Editing a nanobody against 7,8-dihydroneopterin aldolase

The surface this nanobody covers is made of strands, loops and a little helix, with charged side chains scattered among prolines and aromatic rings. It belongs to 7,8-dihydroneopterin aldolase from Actinomycetes, an enzyme of folate synthesis. Nothing here is measured in a lab: every structure and every effect on binding is a computed prediction.

Target sequence: MSTGRTAGAGSPAGGGGPGAPRRGLDRIALRGVRARGRHGVLAHEREGGQWFVVDVVLELDTAPAAATDDLALTADYGAVARAVVGLVEGEPVALVETLAERVAALCLAQGPVQAVEVTVHKPQAPVDVPFEDVAVTVRRTRG

Starting nanobody: QVQLVESGGGLVQPGRSLRLSCAASGYISSYSIMAWYRQAPGKQRELVASIFGDGFTEYADSVKGRFTISRDNGKNTVYLQMNSLKPEDTAVYYCNVGSKAYWGQGTQVTVSS

Residues are numbered sequentially along each chain, without an antibody numbering scheme. Every edit is to the binder, and each variant is built on the best design so far and compared with it. The starting design has no reliably predicted position on the target.

1. Y27F in CDR1 and F52S in CDR2 together give a variant that is inferior by the score. One edit removes a hydroxyl and the other an aromatic ring. With no trustworthy pose before or after, neither can be singled out.

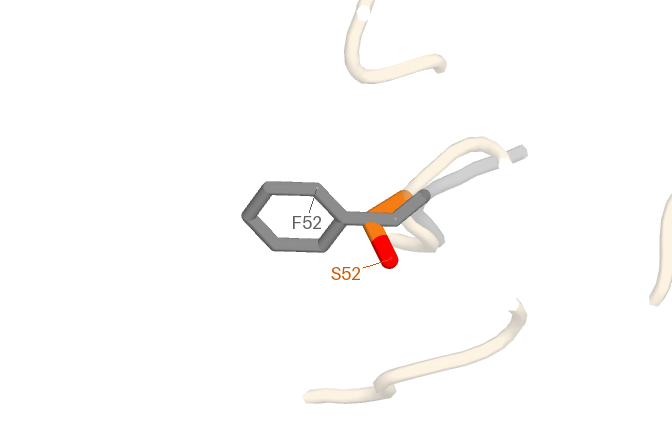
F52S, with the old binder overlaid on the new pose and no target residue near enough to draw; close-ups show old side chains in gray, new ones in orange and target residues in blue. Throughout, dashed lines are the polar contacts of just the one model drawn; only those that persist from model to model count as bonds in the text.

2. F52D alone also scores as inferior. A large hydrophobic ring becomes a short, negatively charged side chain, and the binder's placement remains uncertain.

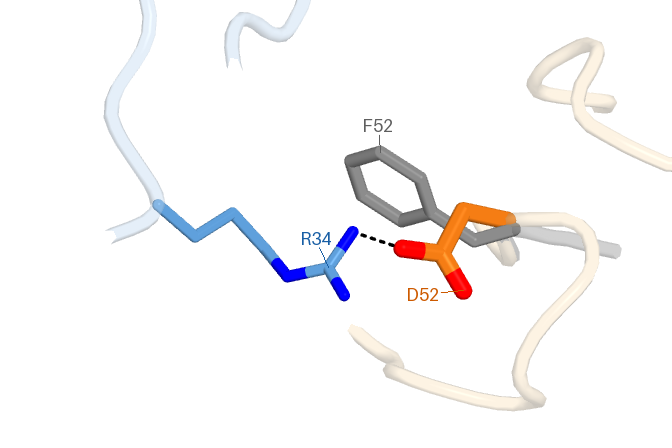
F52D with the target's Arg34, the old binder overlaid on the new pose.

3. With F52E, the score again rates the variant inferior. Glutamate reaches one carbon further than aspartate but yields no dependable pose either. The two results suggest that an acid is a poor substitute for this ring.

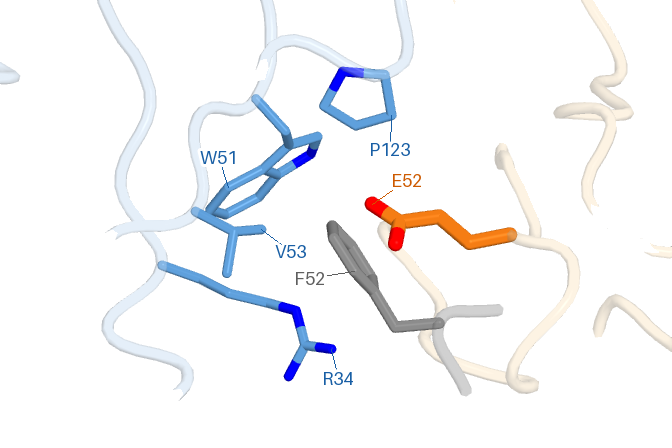
F52E with the target's Arg34, Trp51, Val53 and Pro123.

4. D54Q, in CDR2, is inferior by the score. Glutamine is longer than aspartate and uncharged, but without a settled pose there are no contacts to show which difference matters.

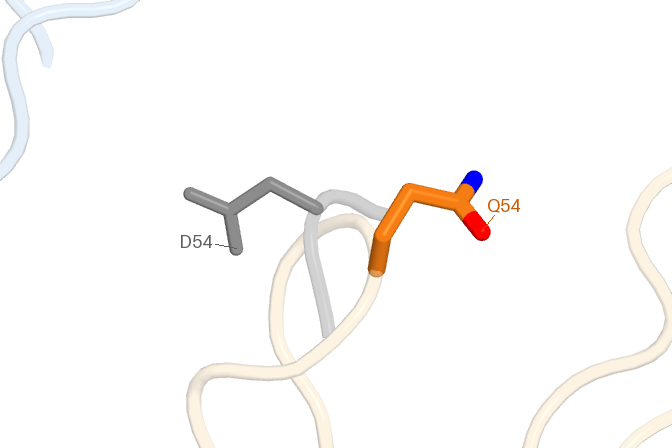
D54Q, with the old binder overlaid on the new pose and no target residue within drawing range.

5. Pairing S30I with Y31F in CDR1 produces an inferior score. Both edits give up a hydroxyl and make the loop more hydrophobic. The pose stays unresolved, and their effects cannot be separated.

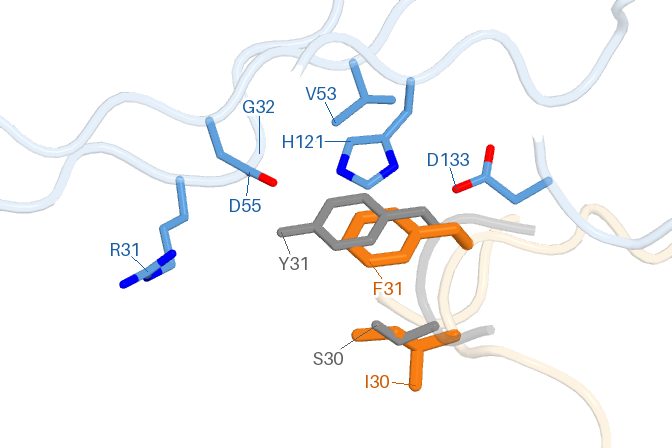
S30I and Y31F with the target's Arg31, Gly32, Val53, Asp55, His121 and Asp133.

6. S29H leaves the score about level. An imidazole ring replaces a small CDR1 side chain without settling the binder on the target, and the edit is not kept.

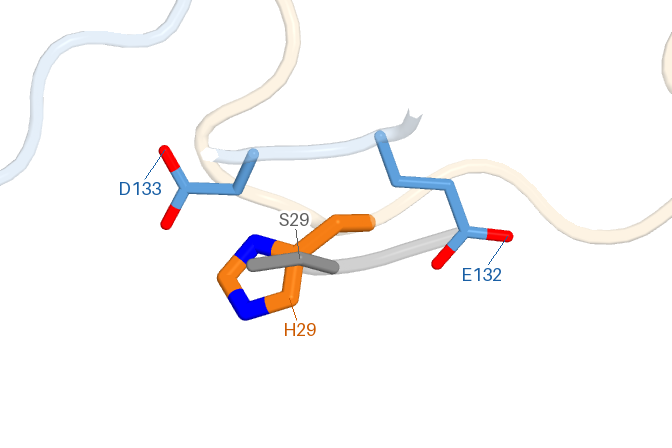
S29H with the target's Glu132 and Asp133.

7. A101N, in CDR3, makes little difference to the score. Asparagine offers a polar amide where alanine has only a methyl group, but no reliable pose emerges, so alanine stays.

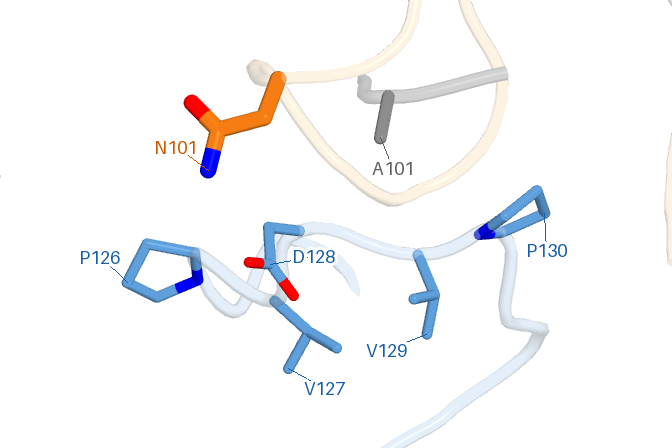
A101N with the target's Pro126, Val127, Asp128, Val129 and Pro130.

8. For G98V, also in CDR3, the score is roughly unchanged. Valine adds branched, nonpolar bulk and restricts a flexible backbone, yet the placement is still in doubt. The starting design remains the best design so far.

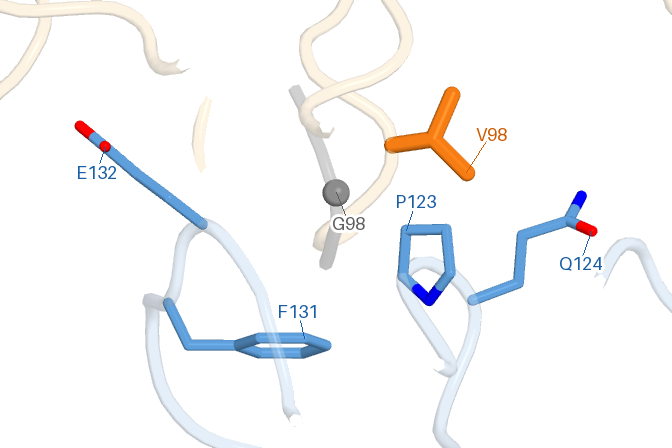
G98V with the target's Pro123, Gln124, Phe131 and Glu132.

9. D54E comes out inferior by the score. No contacts can be trusted here, but this edit keeps the negative charge and still falls behind. Since glutamine does too, the short length of aspartate may matter.

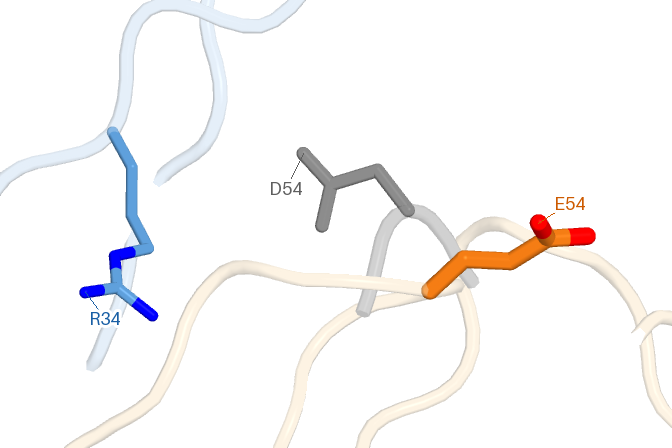
D54E with the target's Arg34.

10. Combining Y27K with F52D gives an inferior score. Two aromatic residues become charged, and the pose is again uncertain. F52D is already unfavorable alone, so this says little about lysine at position 27.

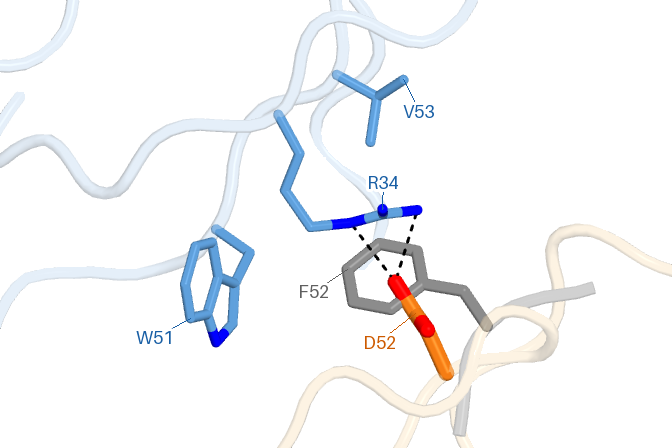
F52D with the target's Arg34, Trp51 and Val53.

11. G98S is superior by the score and becomes the best design so far. The binder now has a credible pose, in which its Ser98 rests against the target's Glu132 and hydrogen-bonds to that residue's backbone. Neither glycine nor valine has a side chain that can make such a bond, which may be why serine helps.

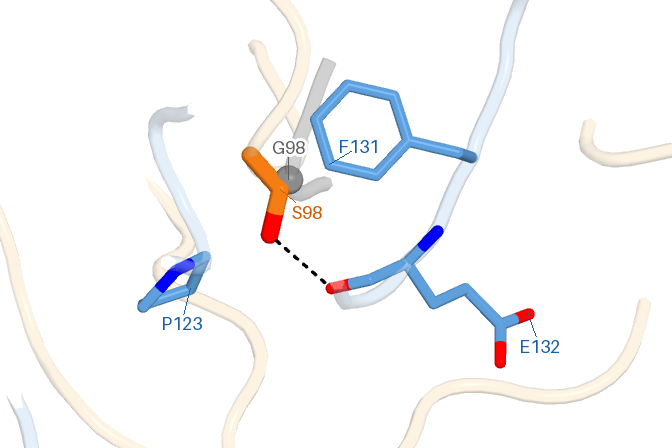
G98S with the target's Pro123, Phe131 and Glu132.

12. E58D in CDR2 and K100L in CDR3 together earn a superior score, and both are carried forward. The binder's Glu58 forms a salt bridge with the target's Arg36 and a hydrogen bond with its Trp51; the shorter Asp58 keeps only the packing against Trp51. The binder's Lys100 has no steady partner, whereas Leu100 lies against the target's Gln124. The pose also shifts. The binder's Ser29 now meets the target's Glu132, framework Leu47 meets Arg36, and Ser50 hydrogen-bonds to Trp51. Meanwhile, hydrogen bonds disappear from the binder's Tyr31 to the target's Asp55, and from its Ser32 and Ser98 to the Glu132 backbone. The new fit seems to outweigh those losses, though neither edit can be credited alone.

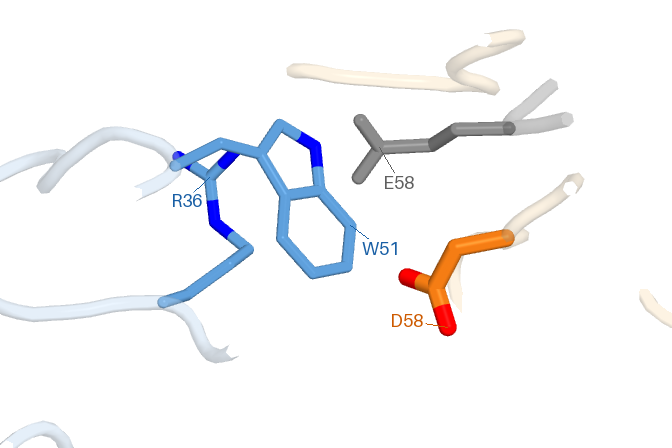
E58D with the target's Arg36 and Trp51.

13. With I33K in CDR1 and Y102H in CDR3, the variant is far inferior by the score. The binder's Ile33 sits against the target's Trp51 and Gln124, while its Tyr102 only grazes the target's Asp128. After the edits, there is no reliable pose. Putting a charge in place of a packed hydrophobic side chain is the likelier cause, but the pair leaves that unproven.

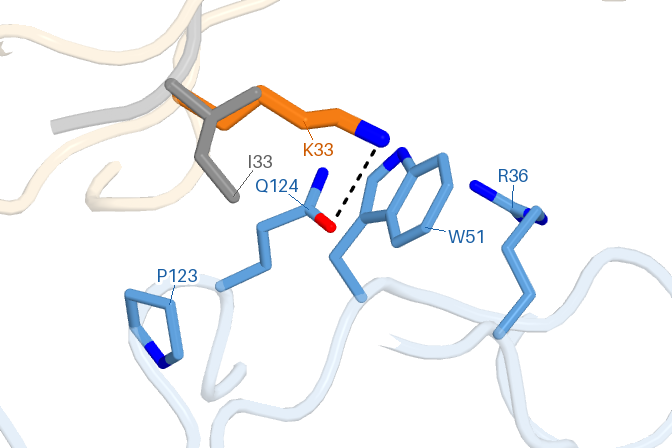
I33K with the target's Arg36, Trp51, Pro123 and Gln124.

14. F52I scores as far inferior. The binder's Phe52 lies against the target's Arg34 and Trp51, and with isoleucine the pose becomes uncertain. A flat aromatic ring suits both an arginine's guanidinium group and a tryptophan's indole. Hydrophobicity alone seems insufficient, and a need for the ring would also fit the serine, aspartate and glutamate results.

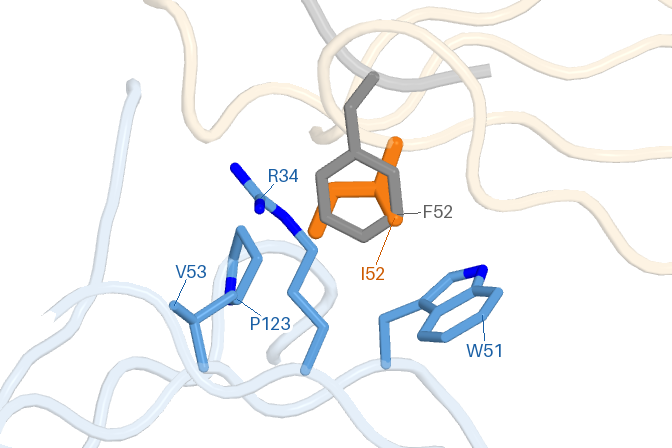
F52I with the target's Arg34, Trp51, Val53 and Pro123.

15. The score puts Y31V down as inferior. The binder's Tyr31 reaches the target's His121 and Asp133, while the smaller valine touches Glu132 instead. The binder's Tyr27 also loses contact with Glu132, and its Ser99 loses hydrogen bonds to the target backbone at Ala125 and Val127. The cost may therefore extend from CDR1 into CDR3.

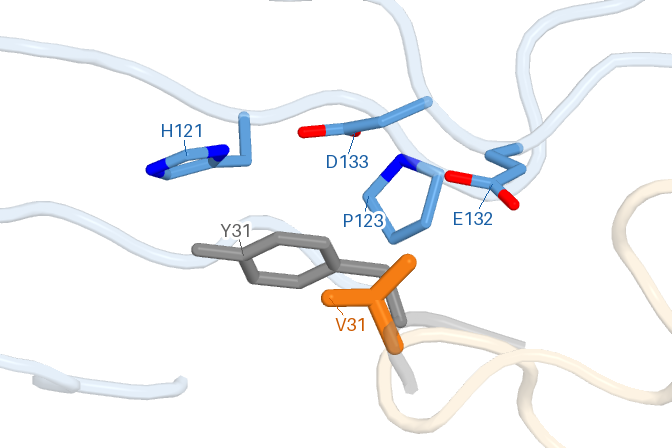
Y31V with the target's His121, Pro123, Glu132 and Asp133.

16. N96L, in CDR3, is far inferior by the score. The binder's Asn96 just brushes the target's Gln124, yet leucine leaves no dependable pose. So faint a contact does not explain the drop; asparagine may instead help to shape the loop.

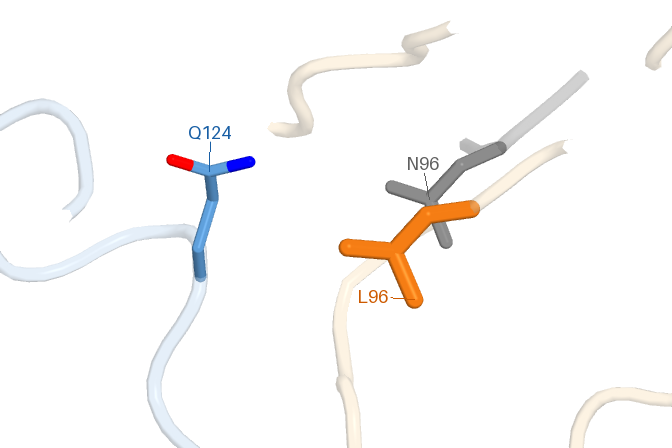
N96L with the target's Gln124.

17. A101I yields a far superior score and becomes the best design so far. The binder's Ala101 hardly reaches the target's Val127, while Ile101 packs against Pro126 and Asp128. This comes despite losing the contact between the binder's Tyr31 and the target's His121, and the hydrogen bond from its Ser99 to the Val127 backbone. A larger nonpolar side chain probably fits well against the proline ring. Polar asparagine brings no such gain in variant 7, although that design lacks a settled pose.

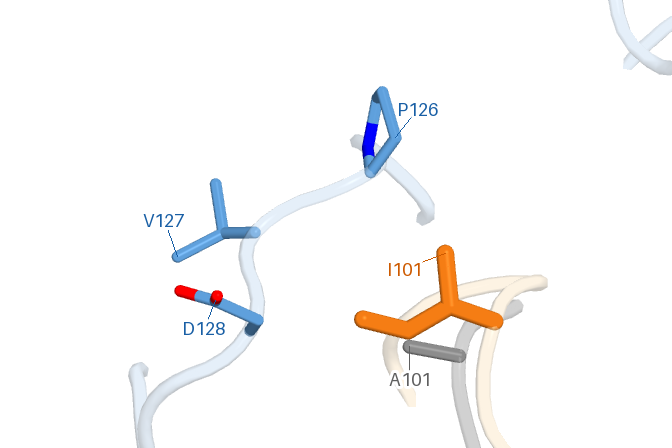
A101I with the target's Pro126, Val127 and Asp128.

18. I33L ends up inferior by the score. The binder's Ile33 touches the target's Trp51, Pro123 and Gln124, and leucine keeps all but Pro123. The binder's Leu100 also loses contact with the target's Gln50. New hydrogen bonds from the binder's Ser99 and Tyr102 to the target backbone at Val127 and Asp128, respectively, and packing of Tyr102 against Asp128, do not compensate. The two side chains are isomers, so the position of the branch appears to matter.

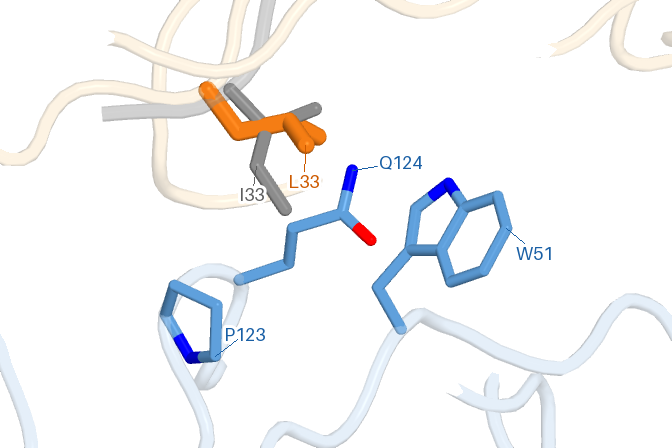
I33L with the target's Trp51, Pro123 and Gln124.

The best design overall is variant 17, which carries E58D, G98S, K100L and A101I. It is far superior to the start by the score, and its interface is predicted with confidence.

Final nanobody: QVQLVESGGGLVQPGRSLRLSCAASGYISSYSIMAWYRQAPGKQRELVASIFGDGFTDYADSVKGRFTISRDNGKNTVYLQMNSLKPEDTAVYYCNVSSLIYWGQGTQVTVSS

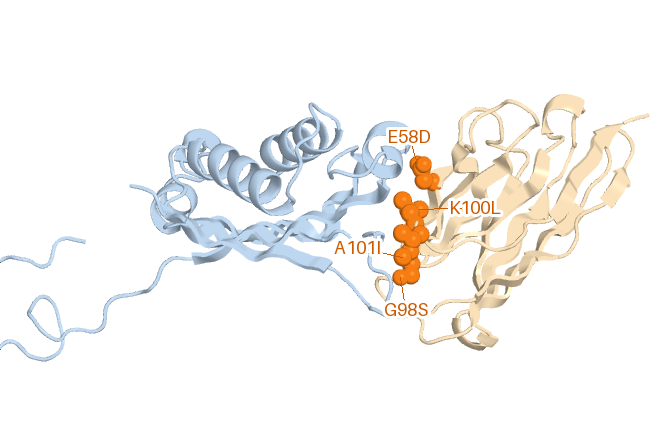
The final complex, with the target in pale blue, the binder in pale orange and side chains that differ from the start as orange spheres.

Against this target, the predictions favor a binder that surrounds the target's Trp51 and follows its loop from Pro123 to Glu132. Around Trp51, they favor the binder's branched Ile33, aromatic Phe52, hydrogen-bonding Ser50 and short Asp58. The target's Arg34 takes packing from the binder's Phe52 and Phe56 and a salt bridge from Asp54, while its Arg36 meets the binder's Leu47.

Along the loop, the predictions favor small polar residues followed by larger nonpolar ones in CDR3. Serine at binder position 98 accompanies the first reliable pose, although its hydrogen bond does not persist. The binder's Ser99 bonds to the target's Ala125 backbone and touches Phe131. Its Leu100, introduced only together with Asp58, packs against the target's His44, Gln50 and Gln124 and shares a backbone hydrogen bond with Gln124. Its Ile101 covers the target's Pro126 and Asp128, the largest gain from any single edit.

The predictions argue against replacing the ring at binder position 52, lengthening Asp54, shrinking Tyr31 to valine, or putting leucine at 33 or 96. Lysine at 33 is also suspect, though it appears only alongside another edit.